The target is a sporadic carbohydrate cluster protein of the LIC12192 family from Actinomycetota, or possibly one domain of it: MKKLRGYIFARPFMGERAPQHVQNIILRDYCNKKGFELLLAATEYAMPDSSMILESVLDDLDSVDGVVFYSLYQLPTQSKQRSSVYSRALKSGKSLHFAVEGMSITKPSDIDSVEQCLLVKTTLDHCISKVEV

The starting binder is a 118-residue nanobody: QWQLVESGGGLVQAGGSLRLSCTASGFLVRDRTSGWYRQTAGNEREWVAFIFLNGITVYADSVKGRFTISRDNAKNTVYLQMNSLKPEDTAVYYCATNNLSGPDTTSWGQGTPVTVSS

Predicted starting complex, target first:
């Protein structure tokens, strides 16, 4: 059974906050449905834009089979940082999973679908912000 | 405006080697993740090897240890060195690049055919 490190936020993202226990329930549901073992989640610091805990998780990838994020919108906001996350996981032979979206990256060709979702969501939020101004 | 030109394919005996080249114009390969795909008749293109912006390389299991992807920023070219070729490596090989942000419109040339005879 593959073992996945959980990764959750203590802070809001995209203007919303999911309580940590709700994030953990969603991670557990994803892992149960896919037949994965969920390891204790690493919780990212509440500081805006922090990825220090994510970096620590990635530094310890050899101890796990992959990482499960609550949502793909918890990936770093900068595309270069996201590319680093993908390349480090894939080089180590590890998978990335996104529980809310039901998506995963197990090979380089999976990256495009995740990036398309990020672009669509970011585009929608940008349009809403322009209208409200 | 952006172009990728693949070259270096051909006919080779099993156990042989080929080096494929992918030269970019309109953008710098150092600013993009680059990769090789291959396609056999009646099948979808499958990824073969990728080189990320930070220089990390990944390979499909079927080619690990036999193929090496590399990048020469001075020549604006990505290479695929294919060693110990097998008949199952026969395919049309395509080069692709991705933007740093979000989904990419992958530009596909006509590809470079590789045939490995037994």
């Amino acid at each position: 059974m593959k073992k996945l490190r959980g990764y959750i936020f203590a802070r809001p993202f995209m203007g919303e906050r999911a309580p940590q226990h709700v994030q953990n329930i969603i991670l557990r549901d994803y892992c149960n449905k896919k037949g994965f073992e969920l390891l204790l989640a690493a919780t990212e610091y509440a500081m805006p834009d922090s990825s220090m805990i994510l970096e620590s998780v990635l530094d310890d990838l050899d101890s796990v089979d992959g990482v499960v994020f609550y949502s793909l919108y918890q990936l770093p906001t900068q595309s270069k940082q996201r590319s680093s996350v993908y390349s480090r996981a894939l080089k180590s032979g590890k998978s990335l999973h996104f529980a809310v979206e039901g998506m995963s990256i197990t090979k380089p060709s999976d990256i495009d679908s995740v990036e398309q979702c990020l672009l669509v969501k970011t585009t929608l939020d940008h349009c809403i912000s322009k209208v409200e101004v | 405006q952006w172009q990728l030109v693949e070259s270096g394919g051909g006919l080779v005996q099993a156990g042989g080697s080929l080096r494929l080249s992918c030269t970019a114009s309109g953008f710098l390969v150092r600013d993009r993740t680059s990769g090789w795909y291959r396609q056999t008749a009646g099948n979808e293109r499958e990824w073969v090897a990728f080189i990320f912006l930070n220089g990390i390389t990944v390979y499909a299991d079927s080619v690990k240890g036999r193929f090496t992807i590399s990048r020469d920023n001075a020549k604006n070219t990505v290479y695929l060195q294919m060693n110990s070729l097998k008949p199952e490596d026969t395919a049309v090989y395509y080069c692709a690049t991705n933007n740093l942000s979000g989904p990419d419109t992958t530009s596909w040339g006509q590809g470079t055919p590789v045939t490995v005879s037994s």

The site covers two helical stretches of the target, Ser79 to Lys91 and Pro108 to Leu119, plus the loop residue Lys107. The nanobody's CDR2 supplies much of the starting interface, lying along the first stretch and reaching across to the target's Pro108 and Ile111, while framework Trp47 rests against the target's Lys107 and Pro108. Numbering is sequential along each chain and follows no antibody scheme. All structures and binding outcomes here are computed predictions rather than measured results.

The first mutant, Val58Trp + Asn98Ile, is strongly disfavored by the calculation relative to the start. The binder's Val58 normally nestles among the target's Leu90, Lys91 and Pro108, while Asn98 in CDR3 only grazes the target's Asp112. The mutant has no reliably modelled binding position. Tryptophan may be too large for the valine's niche, but the two effects cannot be separated.

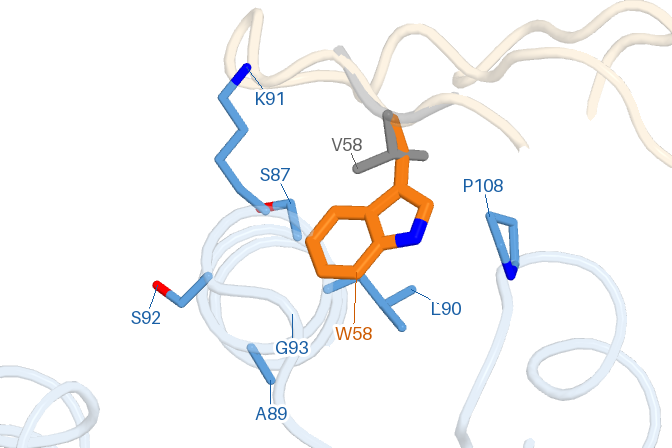
Val58Trp is laid onto the earlier pose near target Leu90, Lys91 and Pro108, with the old side chain gray, the new one orange and target residues blue. In every panel, a dashed line is a polar contact in that particular model; the discussion ignores those that don't recur across predictions.

Phe50Met + Gly102Lys also ranks far below the start. Phe50 in CDR2 leans on the target's Pro108, whereas Gly102 in CDR3 has no consistent partner. Losing the ring or the flexible glycine could matter, but with no dependable model of the complex, the cause stays open.

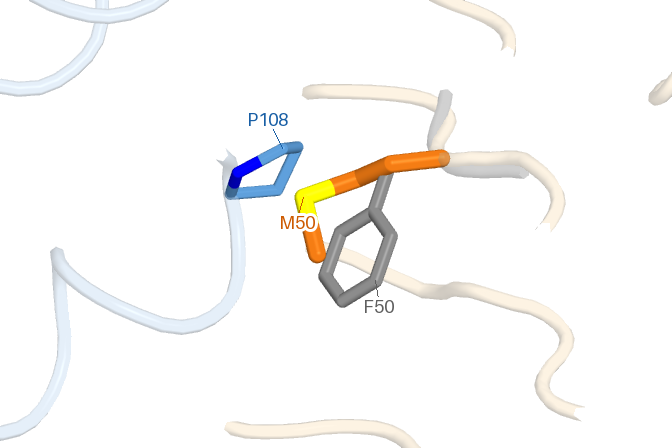
Phe50Met is shown beside target Pro108.

Asn54Asp comes out far ahead in the prediction and becomes the best design so far. Both side chains hydrogen-bond from CDR2 to the target's Ser87, and the binder's Phe52 gains a contact with the target's Tyr86. Aspartate keeps asparagine's shape while adding a negative charge, so it may accept a stronger hydrogen bond and suit a helix bearing several basic residues.

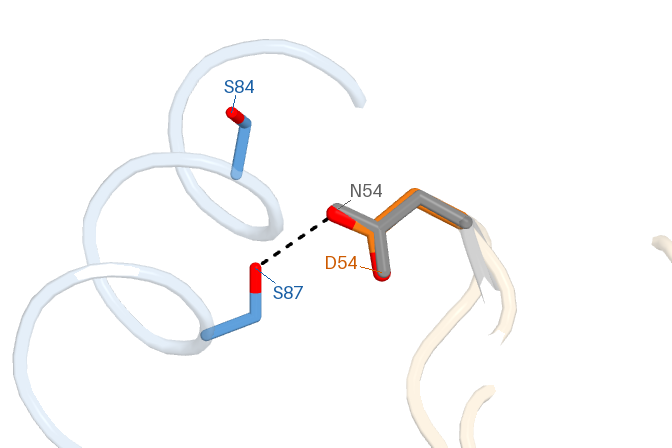
Asn54Asp is shown with target Ser84 and Ser87.

Added to that design, Thr57Tyr + Val58Leu ranks lower. These CDR2 positions keep their partners: the backbone at 57 bonds to the target's Lys91, and leucine meets the same target residues as valine. Elsewhere, the binder's Phe52 gains contact with target Leu90, and target Ser83 gains a hydrogen bond with the binder's Leu53 backbone but loses touch with its Leu100. The extra bulk may shift how the nanobody sits, though neither substitution can be blamed alone.

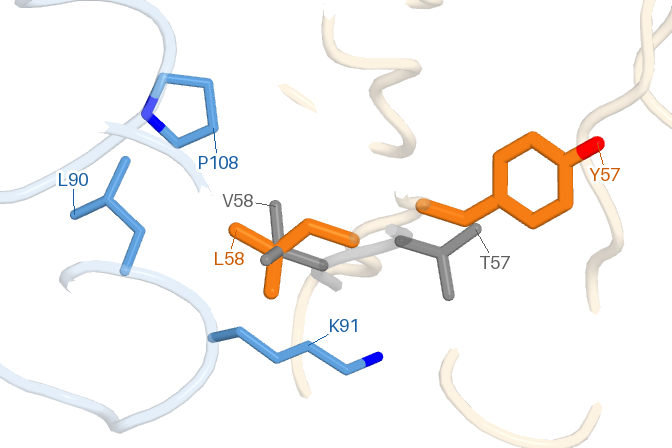
Thr57Tyr + Val58Leu is shown with target Leu90, Lys91 and Pro108.

Leu53Ile is predicted to be neutral and is not kept. Leucine at this CDR2 position lies against the target's Lys80 and Ser83, which isoleucine only brushes. Snug packing here therefore seems to matter little.

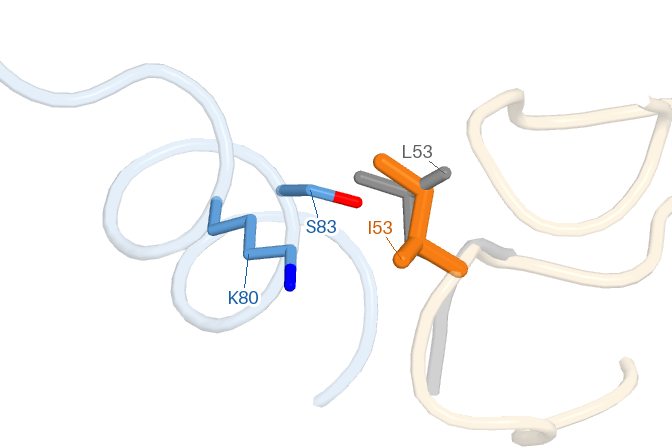
Leu53Ile is shown beside target Lys80 and Ser83.

The calculation favors Asn98Leu, which joins Asn54Asp in the best design so far. This CDR3 asparagine had been hydrogen-bonding to the target's Asp112. Leucine gives up that bond to pack against both Ile111 and Asp112, and framework Tyr37 picks up the target's Ser109. Covering the nonpolar Ile111 is plausibly worth more than a polar contact that water can replace.

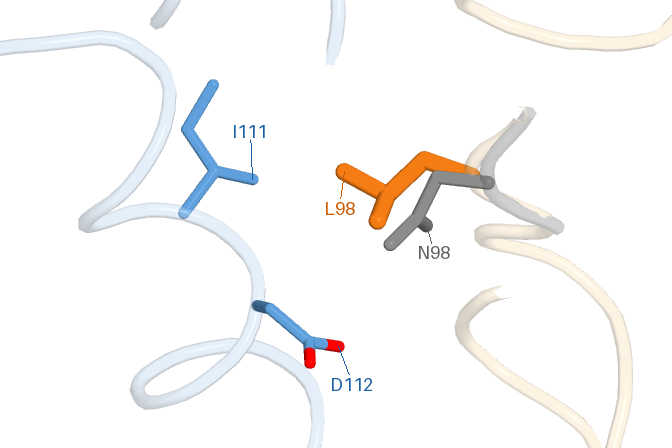
Asn98Leu is shown with target Ile111 and Asp112.

Phe50Val leaves the ranking about where it was, so phenylalanine stays. Valine still reaches the target's Pro108, although the binder's Tyr37 loses its contact with target Ser109. An aromatic ring appears unnecessary at position 50.

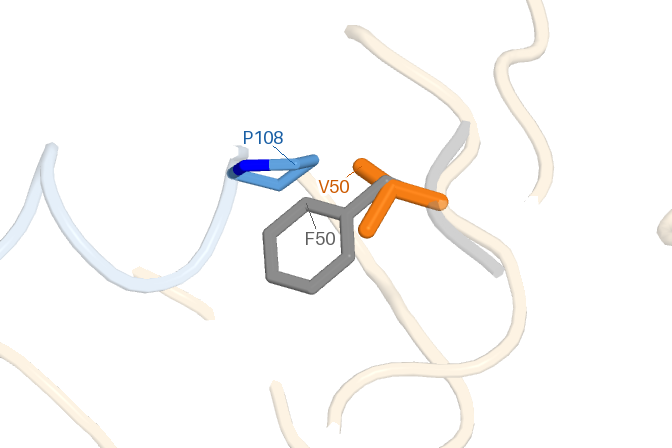
Phe50Val is shown next to target Pro108.

Phe52Ile + Gly102Thr is predicted to be strongly deleterious. Phe52 in CDR2 spans the two helical stretches, touching the target's Ser87 and Ile111, while the binder's Gly102 just skims target Leu119. The mutant cannot be placed on the target with confidence. Isoleucine may be too short to bridge the gap, or threonine may constrain CDR3.

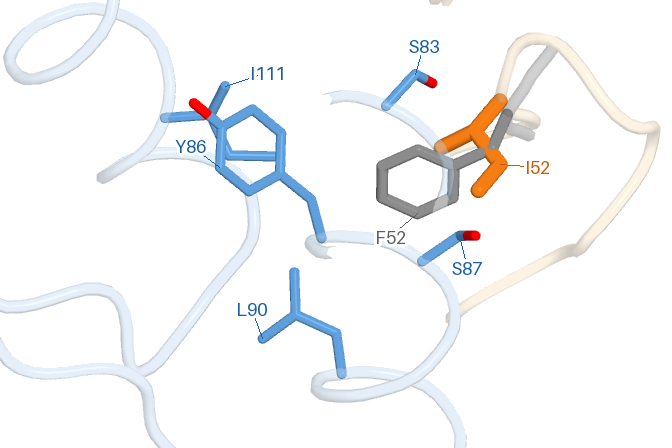
Phe52Ile is laid onto the earlier pose among target Ser83, Tyr86, Ser87, Leu90 and Ile111.

Ile56Glu + Leu98Lys comes out far behind in the prediction. In CDR2, glutamate keeps isoleucine's contact with the target's Ser87 and forms a salt bridge with its Lys91. In CDR3, lysine trades leucine's packing for a salt bridge with the target's Asp112. Meanwhile, the binder loses backbone hydrogen bonds from Thr57 to target Lys91 and from Leu100 to target Arg82, along with its Tyr37 contact. Charges are costly to pull out of water, and the new pairs apparently fail to repay what is lost.

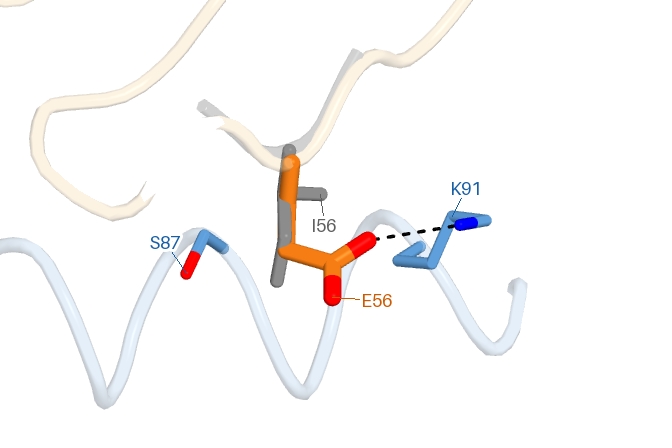
Ile56Glu is shown with target Ser87 and Lys91.

Gly102Tyr on its own ranks lower than the best design so far. Glycine's faint contact with the target's Leu119 goes, and tyrosine finds no lasting partner, although the binder's Pro103 now settles against that leucine. The contacts do not explain the drop, but the loop may prefer glycine's backbone freedom.

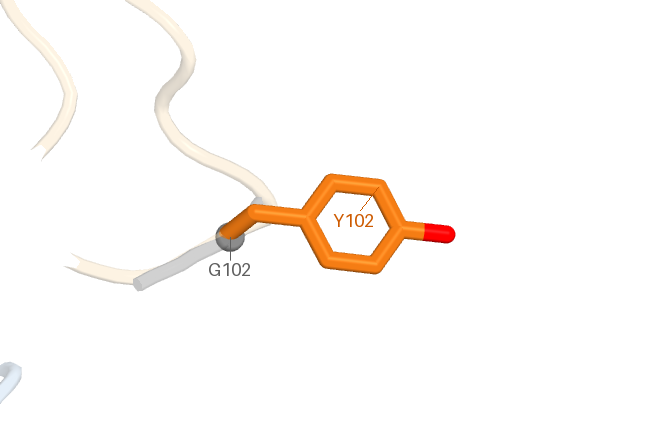
Gly102Tyr is shown with no target residue close enough to be drawn.

The calculation heavily disfavors Asp54Leu. Leucine's side chain cannot make aspartate's hydrogen bond to the target's Ser87, and no trustworthy complex emerges. The order at this position, aspartate over asparagine and leucine far below aspartate, suggests a need for a hydrogen-bond acceptor, preferably a charged one.

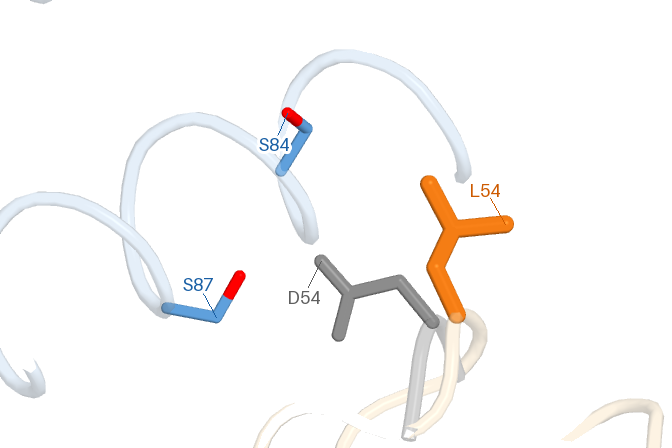
Asp54Leu is shown beside target Ser84 and Ser87.

Ser101Asp + Thr105Gly is predicted to be beneficial, and both CDR3 substitutions are carried forward. Aspartate preserves serine's hydrogen bond to the target's Ser79. Threonine had bonded to the target's Asp112 and rested on its Gln116. Glycine hardly reaches either, but the backbone of the binder's Thr106 now bonds to Asp112. The gain could come from the added charge, a resettled loop or both.

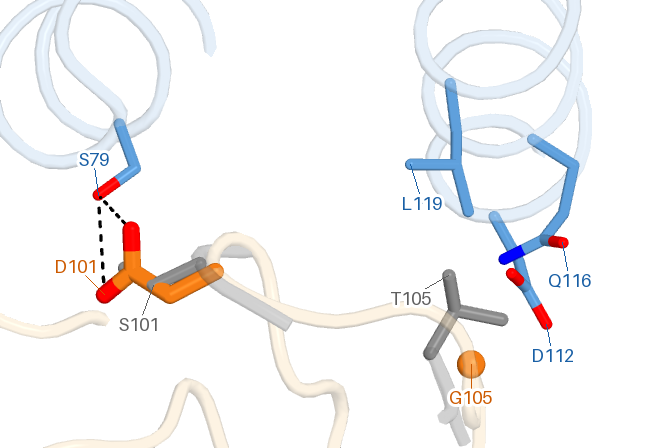
Ser101Asp + Thr105Gly is shown with target Ser79, Asp112, Gln116 and Leu119.

Against this updated design, Phe50Lys + Leu100Thr ranks far lower. Leu100 in CDR3 had packed against the target's Ser83 and Glu115, with its backbone bonded to target Arg82, and the mutant has no convincing modelled fit. A charge beside the target's Pro108 and the loss of leucine's nonpolar reach are both plausible causes.

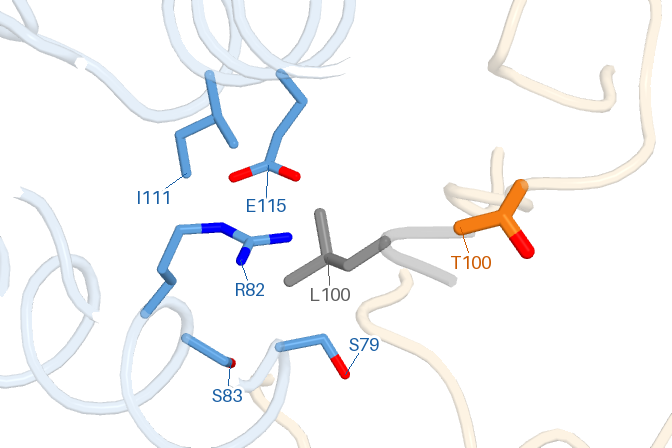
Leu100Thr is laid onto the earlier pose near target Ser79, Arg82, Ser83, Ile111 and Glu115.

Phe50Met + Val58Glu likewise falls far behind in the prediction. Both original residues touch the target's Pro108, but the mutant is modelled in a different position. The binder's Met50 meets target Leu40, and its Glu58 hydrogen-bonds to target Asn24, touches Ile25 and pairs with Arg28. These contacts more likely reflect a poor fit at the original site than a useful alternative.

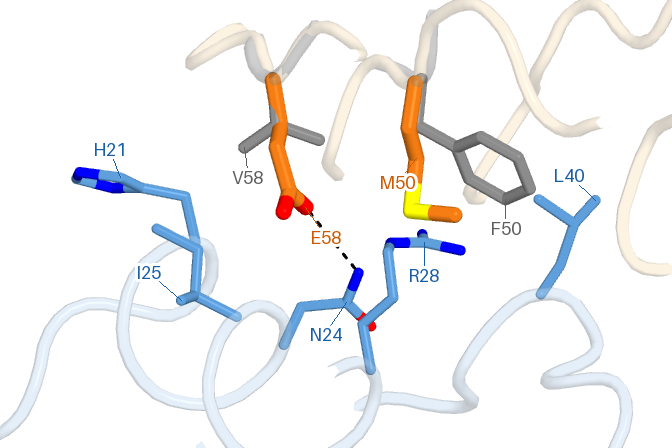
Phe50Met + Val58Glu is shown with the old binder laid onto the new pose, near target Asn24, Ile25, Arg28 and Leu40.

Thr33Ile + Asp104Gly ranks higher and is kept. Position 33 in CDR1 only grazes the target's Ser83 with either side chain, and position 104 in CDR3 has no stable partner before or after. The binder's Leu100 does gain a contact with target Ser79. Direct contacts at the substituted positions do not explain the result, which may reflect a change in loop shape.

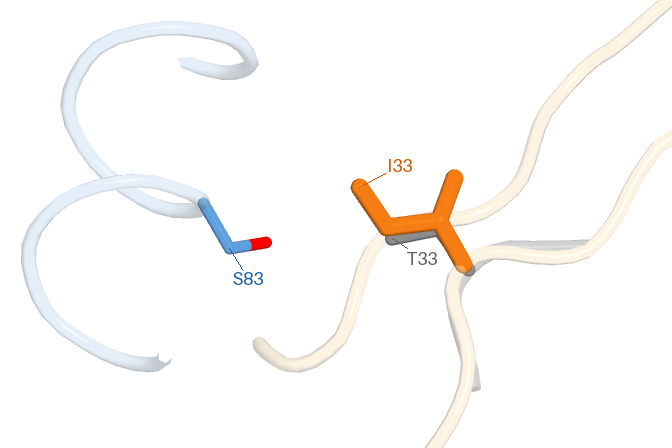
Thr33Ile is shown beside target Ser83.

The best design overall carries Thr33Ile + Asn54Asp + Asn98Leu + Ser101Asp + Asp104Gly + Thr105Gly. It ranks far above the start, and its interface is predicted with confidence.

Its sequence is: QWQLVESGGGLVQAGGSLRLSCTASGFLVRDRISGWYRQTAGNEREWVAFIFLDGITVYADSVKGRFTISRDNAKNTVYLQMNSLKPEDTAVYYCATLNLDGPGGTSWGQGTPVTVSS

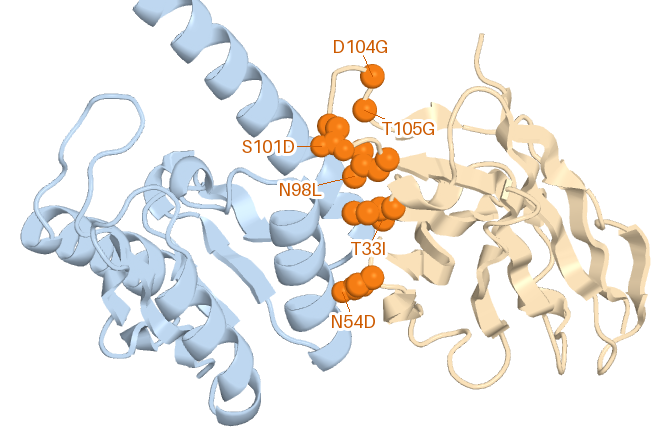
The whole final complex is shown with the target pale blue, the binder pale orange and the side chains that differ from the start as orange spheres.

Against this target, the predictions favor a largely nonpolar binding surface with a few well-placed hydrogen bonds. The clearest preferences are aspartate at binder position 54, facing the target's Ser87, and leucine at 98, covering its Ile111. Around them, the binder's aromatic Phe52 and aliphatic Ile56, Val58 and Leu100 appear worth keeping, although each is replaced only in paired substitutions, and Trp47 is never varied. Position 50 accepts phenylalanine or valine, and position 53 leucine or isoleucine.

In CDR3, the predictions favor aspartate at 101, facing the target's Ser79, and glycines at 102, 104 and 105. The evidence for 101, 104 and 105, as for isoleucine at 33 in CDR1, comes only from pairs. The predictions disfavor leucine at 54, tyrosine at 102, and combinations that add bulk at 58 or put charges in place of nonpolar contacts, even where a salt bridge can form.